# Antibody Fv design against a HEAT repeat protein

The target was a HEAT repeat domain-containing protein from Cyanophyceae, possibly a single domain of it: MYAISFLSNYQGNQEVISTLTEVAANIAEAPFVRAQALEGIGNKLSHELPENLYQPAVSVVIQGLDDTEAEVRFWSCFAAGALEIKETLPKLQLLAQTDKT

Starting Fv, with the heavy chain (HC) and light chain (LC) each numbered sequentially: VH: DVQLQESGPSLVKPSQTLSLTCSVTGDSVSSGFWSWIRKFPGNRLEYMGYVHSSGRLYYNPSLKSRISITRDTSKNQYYLDLNSVTTEDTATYYCANLHRNYWGQGTLVTVSA VL: DIVLTQSPATLSVTPGNSVSLSCRASQSVLTLFHWYQQKSHESPRLLIKAATTRLSGIPSRFSGSGSGTDFTLSINSVETEDFGMYFCQQSYSGPYTFGGGTKLEIK

The two are predicted to dock like this:
Amino acid sequence: MYAISFLSNYQGNQEVISTLTEVAANIAEAPFVRAQALEGIGNKLSHELPENLYQPAVSVVIQGLDDTEAEVRFWSCFAAGALEIKETLPKLQLLAQTDKT
Amino acid sequence: DVQLQESGPSLVKPSQTLSLTCSVTGDSVSSGFWSWIRKFPGNRLEYMGYVHSSGRLYYNPSLKSRISITRDTSKNQYYLDLNSVTTEDTATYYCANLHRNYWGQGTLVTVSA
Amino acid sequence: DIVLTQSPATLSVTPGNSVSLSCRASQSVLTLFHWYQQKSHESPRLLIKAATTRLSGIPSRFSGSGSGTDFTLSINSVETEDFGMYFCQQSYSGPYTFGGGTKLEIK
Repeated sequence: MYAISFLSNYQGNQEVISTLTEVAANIAEAPFVRAQALEGIGNKLSHELPENLYQPAVSVVIQGLDDTEAEVRFWSCFAAGALEIKETLPKLQLLAQTDKT
Repeated sequence: DVQLQESGPSLVKPSQTLSLTCSVTGDSVSSGFWSWIRKFPGNRLEYMGYVHSSGRLYYNPSLKSRISITRDTSKNQYYLDLNSVTTEDTATYYCANLHRNYWGQGTLVTVSA
Repeated sequence: DIVLTQSPATLSVTPGNSVSLSCRASQSVLTLFHWYQQKSHESPRLLIKAATTRLSGIPSRFSGSGSGTDFTLSINSVETEDFGMYFCQQSYSGPYTFGGGTKLEIK
């Protein structure tokens, strides 16, 4: 019971984070869709993920900090905080002051 | 301004350990991804690995446990150790933080008997 | 490993003319793809991140396009300061890999 539930959650998180990464990186997606993908990454990203899932997710989060759309920048900041990526801290503070609308 | 500076020996004998230091000023190694990258003669670039502030490590499988990347937050430095070097390890070594677009100036290390 | 194949290996151009540099990935890297310039005795300089995003301070004559497997760096009206090596890099899958480079030289 416990081991099966753990494996299901683990497999689910890996598949979900891969999908969220693809959506966040797809410039053809609407900004609010990309922003929702970044929120999902921030909720599910773990330092325990395999590198093939971890680094693409980190890369799209950092990418979103310079997005033209404020909602994408906002949720990128959220995800970056969950990752504890310090390069984002000054940008998070600036975005909190300027992008809240 | 952020600066990354490589230091260490320019000549290492085969079978020895290559040890390099990256000294960081203007930012802290206590956060972010801190990497080593090397450029071989003939302009081939190879990503060697990183240490992340969380303690997460990544090493290029091509280096097969010969590589170790560590950091010392009190000195604001991070390090490369490459064991059992051969002449194939002759390269210019860069410390870098790719996500923040920081690069060191590079240091040439020659492996020769 | 994801192989990045750059072409041409060397590109000779007269200043003022425009050029395109190609990089092809052996599998999709989405937009997790980057262009660097490296001049003699210098560190690599990031020009374009995420396939299309020009970094601050990079002249507008540089532009990137593509996604998935086929990527292009375009330089409109090449200036003398643009000569040097250009590398593509992917950050989709470890190990991260670089292309073999394109040398941009004066004709």

All structures and effects on binding are computed estimates that have not been tested experimentally.

## CDR-H2 and neighboring loops

The first mutant was HC Tyr50→Gly. The tyrosine had hydrogen-bonded to and packed against target Glu51 and Gln55. The predicted interaction was far weaker than that of the starting design. No reliable binding pose emerged, probably because glycine left nothing to reach those polar side chains.

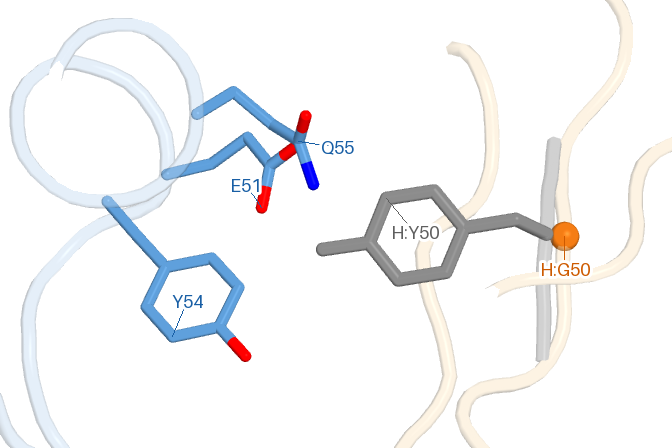
HC Tyr50→Gly overlaid on the starting pose near target Glu51, Tyr54 and Gln55, with the old side chain gray, the new one orange and target residues blue. These views use one predicted model apiece and draw its polar contacts as dashes; a bond that most other predictions lack is treated as absent in the text.

HC Tyr50→Arg/LC Tyr92→Phe/LC Gly94→Ser changed the same tyrosine, an LC tyrosine resting on target Pro56, and a glycine with no steady contact. Relative to the start, this mutant was predicted to bind worse. Its pose was uncertain, and no single change could be blamed.

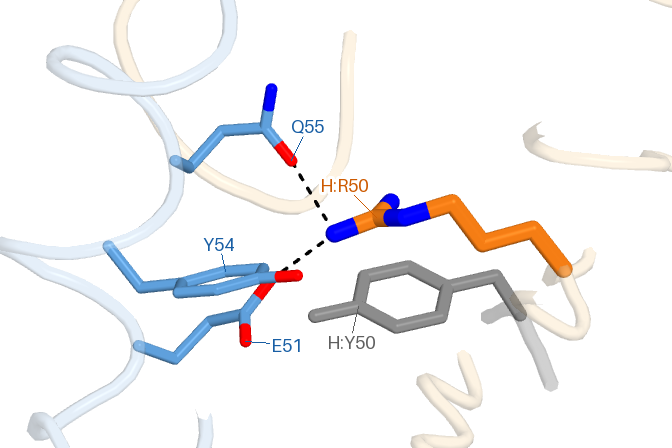
HC Tyr50→Arg beside target Glu51, Tyr54 and Gln55.

HC Ser31→Asp/LC Tyr92→Phe/LC Gly94→Ser paired the same LC changes with replacement of a serine lying against target Lys86. It was modeled as a better binder and became the current lead. LC Ser94 gained a hydrogen bond and packing with target Glu51, LC Phe92 stayed on target Pro56, and HC Asp31 only grazed target Glu84 and Lys86. HC Tyr50 lost touch with target Gln55. The added hydroxyl may have helped, but its effect was not isolated.

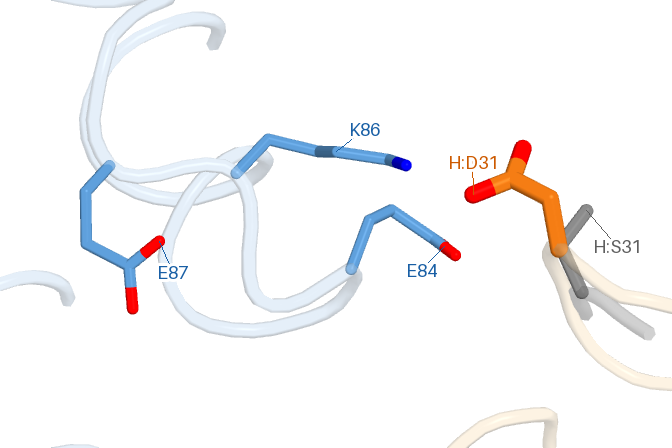
HC Ser31→Asp with target Glu84, Lys86 and Glu87.

## Contacts along the target's Tyr54–Gln63 helix and the preceding loop

In HC His99→Met/LC Thr31→Ser/LC Ser91→Thr, the histidine had packed on target Ile62. The threonine had hydrogen-bonded to target Gln63 and the Ala25 backbone, and the serine's backbone to target Ser59. The mutant's predicted hold on the target was much weaker. With no dependable pose, the cause could not be narrowed to one change.

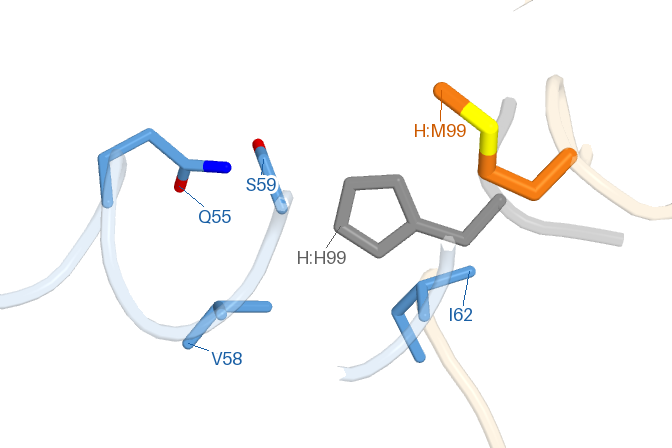
HC His99→Met overlaid on the lead's pose, with target Gln55, Val58, Ser59 and Ile62.

HC Arg56→Lys/LC Ala50→Thr/LC Tyr96→Phe altered a well-connected arginine, which formed a salt bridge with target Glu51, packed on Tyr54 and hydrogen-bonded to the His47 and Leu49 backbones. The alanine had touched target Gln63, and the tyrosine had bonded to and packed on target Gln55. Following these changes, modeled binding was severely impaired, and the pose was unresolved. Lysine keeps the charge but lacks arginine's broad set of hydrogen-bond donors, which may have contributed.

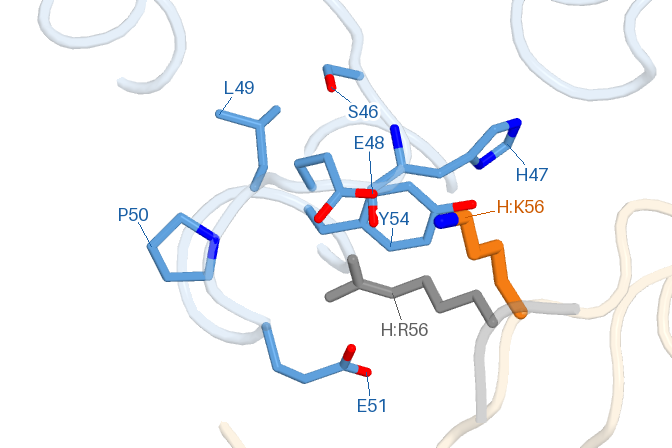
HC Arg56→Lys overlaid on the lead's pose, with target His47, Leu49, Glu51 and Tyr54.

HC Arg56→Lys/HC Tyr58→Phe/LC Ser91→Pro changed that arginine again, along with a tyrosine packed on target Glu51 and the serine bonded to target Ser59. The predicted interaction was far poorer than the current lead's, and no convincing pose was found. Besides the loss of arginine, proline's rigid backbone could have distorted CDR-L3.

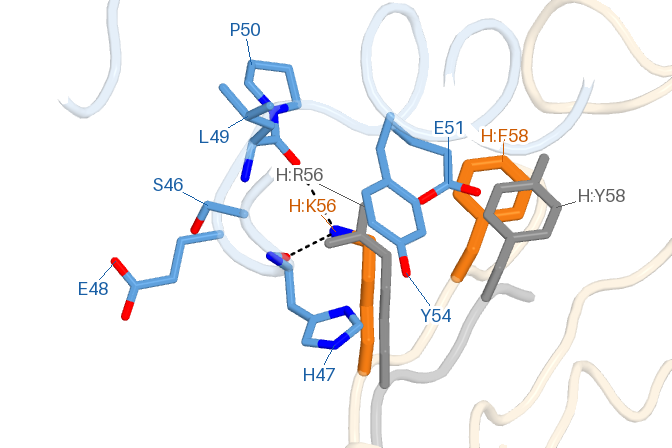
HC Arg56→Lys/HC Tyr58→Phe near target His47, Leu49, Glu51 and Tyr54.

HC His99→Lys replaced only the histidine against target Ile62. Relative to the current lead, it was expected to bind far worse. The model gave no trustworthy placement, but a flexible, charged chain plausibly suited this hydrophobic patch less well than a compact ring.

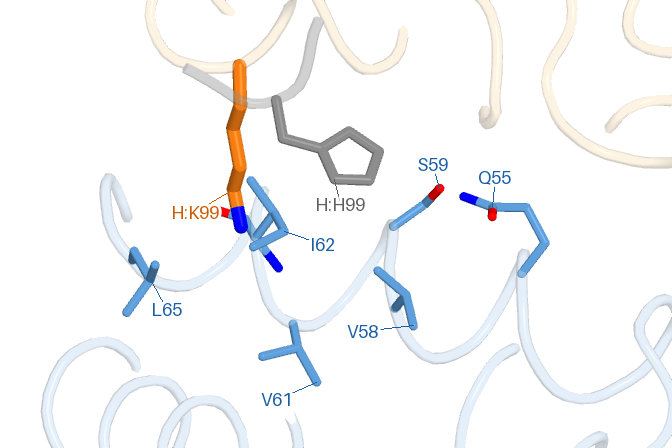
HC His99→Lys overlaid on the lead's pose, with target Val58, Ser59, Ile62 and Leu65.

In HC Asp31→Asn/HC Phe33→Leu/LC Thr31→Ser, the aspartate had brushed target Glu84 and Lys86, the phenylalanine had packed on target Tyr54 and Val58, and the threonine had bonded to target Ala25 and Gln63. This was computed to be a much poorer binder, with no settled pose. Lost aromatic packing was one possible cause, though LC Thr31→Ser had also appeared in an earlier losing mutant.

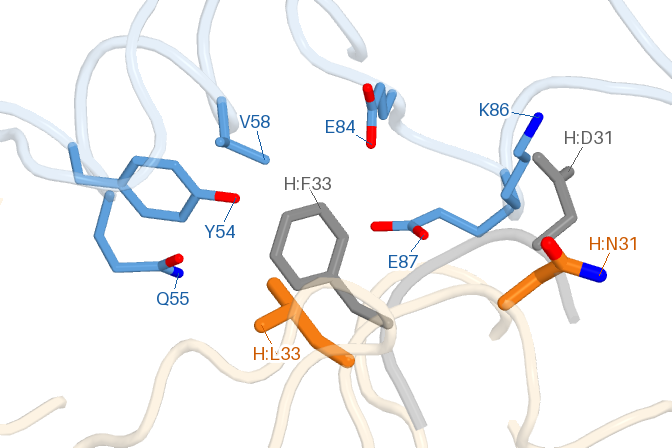
HC Asp31→Asn/HC Phe33→Leu with target Tyr54, Val58, Glu84 and Lys86.

HC His52→Asn/HC Arg56→Ile/LC Phe92→Asn replaced a histidine in faint contact with target His47, Tyr54 and Leu83, the salt-bridging arginine, and the ring on target Pro56. The modeled grip on the target was far weaker, and the pose could not be established. Isoleucine cannot supply arginine's polar bonds, and asparagine offers proline little nonpolar surface, so either may have mattered.

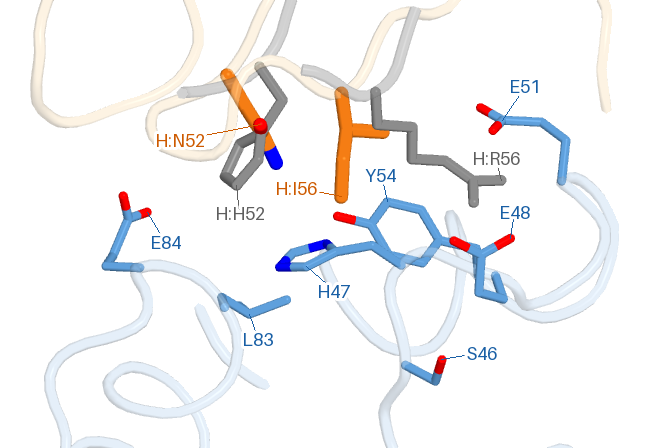
HC His52→Asn/HC Arg56→Ile overlaid on the lead's pose, with target His47, Glu51, Tyr54 and Leu83.

## CDR-L3 and the area around target Glu51 and Gln55

LC Ser91→Asp changed just the serine whose backbone bonded to target Ser59. After this change, predicted binding fell sharply and no reliable pose remained. The site probably had little room for a larger side chain, particularly a charged one.

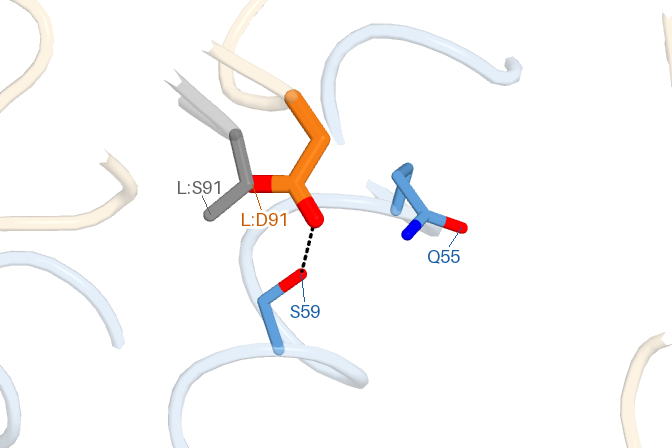
LC Ser91→Asp beside target Gln55 and Ser59.

HC Tyr58→Phe/LC His34→Tyr/LC Tyr96→Leu changed the tyrosine on target Glu51, a histidine without steady contact, and the tyrosine bonded to target Gln55. The predicted interaction was better than the current lead's, and all three changes were carried forward. HC Phe58 still packed on target Glu51, LC Tyr34 skimmed target Gln63, and LC Leu96 packed on target Gln55 without the hydrogen bond. LC Ser91 gained a backbone bond to target Gln55 and a side-chain bond to Ser59. The smaller leucine may have let the loop settle closer, although the changes were not separated.

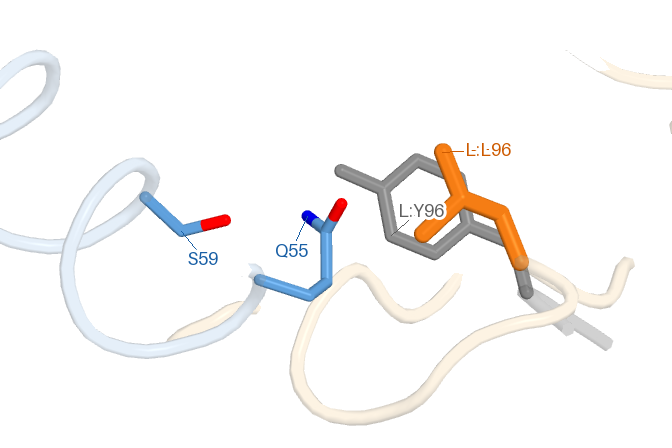
LC Tyr96→Leu beside target Gln55 and Ser59.

In LC Phe33→Gln/LC Ala50→Leu/LC Ser94→Leu, the phenylalanine had no steady target contact, the alanine lay against target Gln63, and the serine bonded to target Glu51. Compared with the current lead, the mutant was predicted to bind far worse. Its pose was unclear. The leucines could have crowded the interface and cost a hydrogen bond, while glutamine might have disturbed the antibody's own packing.

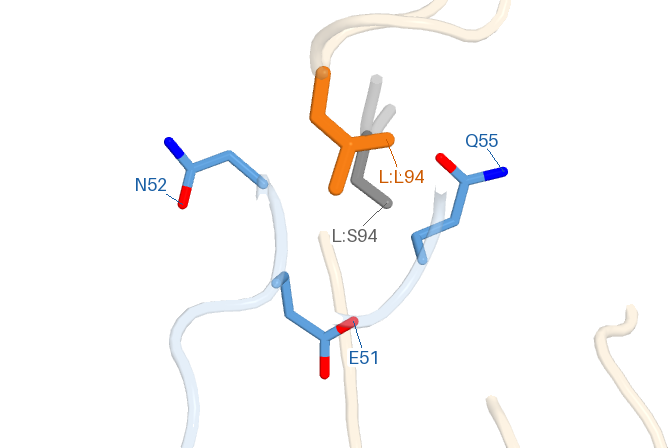
LC Ser94→Leu with target Glu51, Asn52 and Gln55.

HC Arg56→Thr removed only the arginine linking target His47, Leu49, Glu51 and Tyr54. It was modeled as a much weaker binder, without a credible pose. This isolated the arginine's importance: a short, neutral side chain presumably could neither reach the loop backbone nor pair with the glutamate.

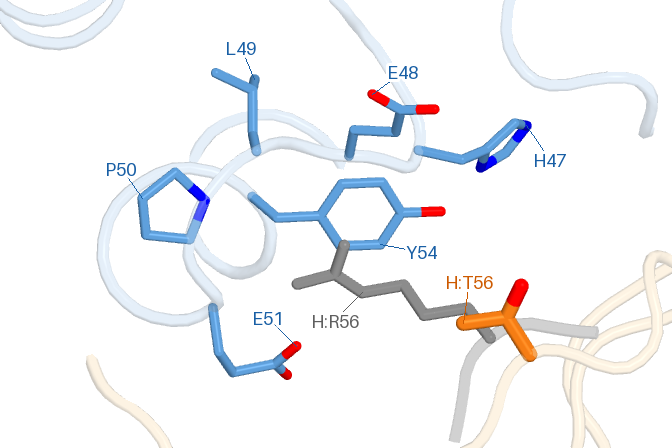
HC Arg56→Thr overlaid on the lead's pose, with target His47, Leu49, Glu51 and Tyr54.

HC Tyr50→Arg was then tried alone, the tyrosine now bonding to and packing on only target Glu51. The predicted hold on the target was stronger, and this mutant became the current lead. HC Arg50 formed a salt bridge with target Glu51, and LC Ser94 gained a hydrogen bond to target Gln55. Charge pairing likely explained the gain. The same arginine had been in a losing mutant that also carried LC Phe92 and Ser94, so its value apparently depended on the other changes made since.

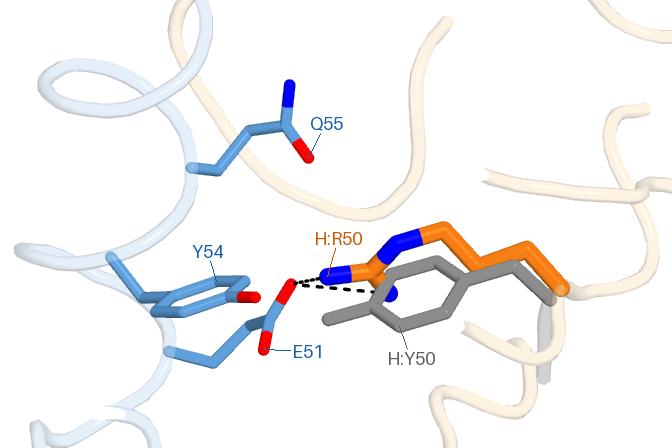
HC Tyr50→Arg with target Glu51, Tyr54 and Gln55.

## CDR-L1 and neighboring loops

HC Phe33→Trp/LC Leu32→Val/LC Ser91→Leu resized the ring on target Tyr54 and Val58, the leucine spanning target Pro56, Ser59, Val60 and Gln63, and the serine bonded to target Gln55 and Ser59. With these changes, the complex showed greatly impaired binding in the model. No firm pose emerged, perhaps because the close fit along the helix was disrupted.

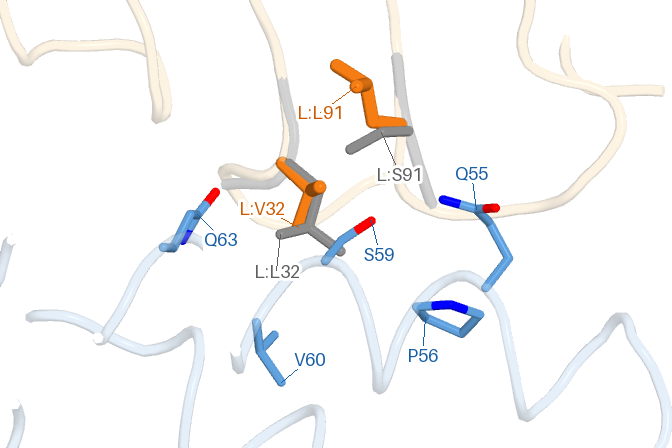
LC Leu32→Val/LC Ser91→Leu overlaid on the lead's pose, with target Gln55, Pro56, Ser59, Val60 and Gln63.

In HC Asp31→Tyr/LC Leu30→Tyr/LC Phe92→Met, the aspartate by then packed on target Lys86 and bonded to its backbone. The leucine had covered target Thr21, Glu22 and Ala25, and the phenylalanine target Pro56. The predicted interaction was worse than the current lead's. HC Tyr31 kept the packing but lost the bond, LC Tyr30 no longer touched target Thr21, and LC Met92 stayed on target Pro56. LC Thr31 also lost its bond to target Ala25, and LC Leu32 its contact with target Pro56, suggesting that CDR-L1 had shifted.

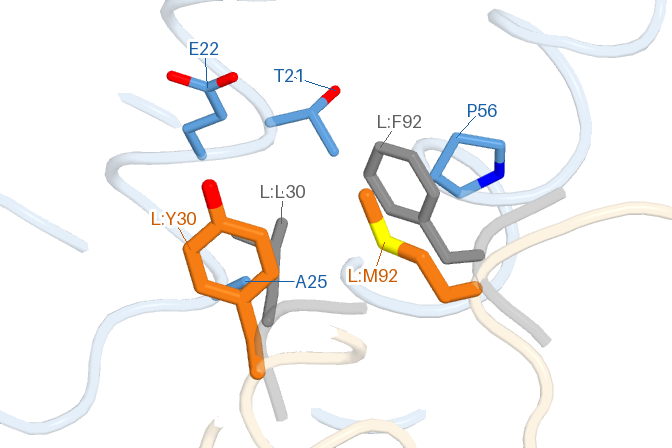
LC Leu30→Tyr/LC Phe92→Met with target Thr21, Glu22, Ala25 and Pro56.

LC Leu30→Tyr/LC Leu32→Trp/LC Ser91→Phe put aromatic rings in place of the leucine by target Ala25, the leucine over target Pro56 and Val60, and the serine bonded to target Gln55 and Ser59. Relative to the current lead, it was expected to bind far worse. It had no well-defined pose, and the combined bulk probably prevented a close approach.

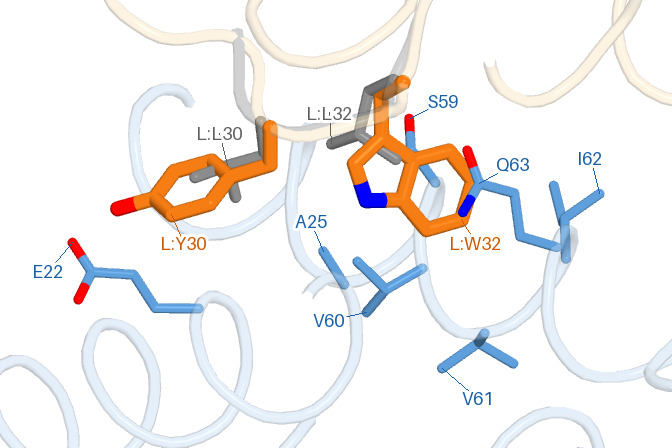
LC Leu30→Tyr/LC Leu32→Trp overlaid on the lead's pose, with target Glu22, Ala25, Ser59, Val60 and Gln63.

## The best design and what the target favors

The best design carried HC Ser31→Asp/Tyr50→Arg/Tyr58→Phe and LC His34→Tyr/Tyr92→Phe/Gly94→Ser/Tyr96→Leu. It was predicted to bind far better than the start, with moderate confidence in the modeled interface.

Its sequence was: VH: DVQLQESGPSLVKPSQTLSLTCSVTGDSVSDGFWSWIRKFPGNRLEYMGRVHSSGRLFYNPSLKSRISITRDTSKNQYYLDLNSVTTEDTATYYCANLHRNYWGQGTLVTVSA VL: DIVLTQSPATLSVTPGNSVSLSCRASQSVLTLFYWYQQKSHESPRLLIKAATTRLSGIPSRFSGSGSGTDFTLSINSVETEDFGMYFCQQSFSSPLTFGGGTKLEIK

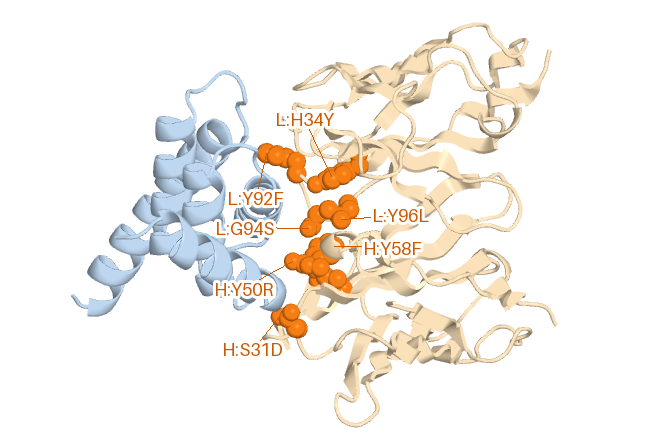
The whole final complex, with the target pale blue, the binder pale orange and side chains that differ from the start as orange spheres.

The predictions favored surrounding target Glu51 with complementary groups: arginines at HC 50 and 56, a serine hydroxyl at LC 94 and a ring at HC 58. HC Arg56 also secured the target's His47–Leu49 backbone, and every mutant replacing it lost heavily. Further salt bridges joined HC Arg100 to target Glu87 and LC Lys49 to target Asp66, though neither position was varied.

Along the central helix, the models favored closely fitted side chains: HC Phe33 on target Tyr54 and Val58, HC His99 on Ile62, LC Leu32 across Pro56 to Gln63, LC Phe92 on Pro56, LC Leu96 on Gln55 and a small LC Ser91 beside Ser59. At the edges, LC Leu30 and Thr31 held the region around target Ala25, and HC Asp31 met target Lys86.

The clearest things to avoid, each predicted from a single change, were glycine at HC 50, threonine at HC 56, lysine at HC 99 and aspartate at LC 91. Added bulk at LC 30, 32, 50, 91 or 94 was also disfavored, although that evidence came from combined changes.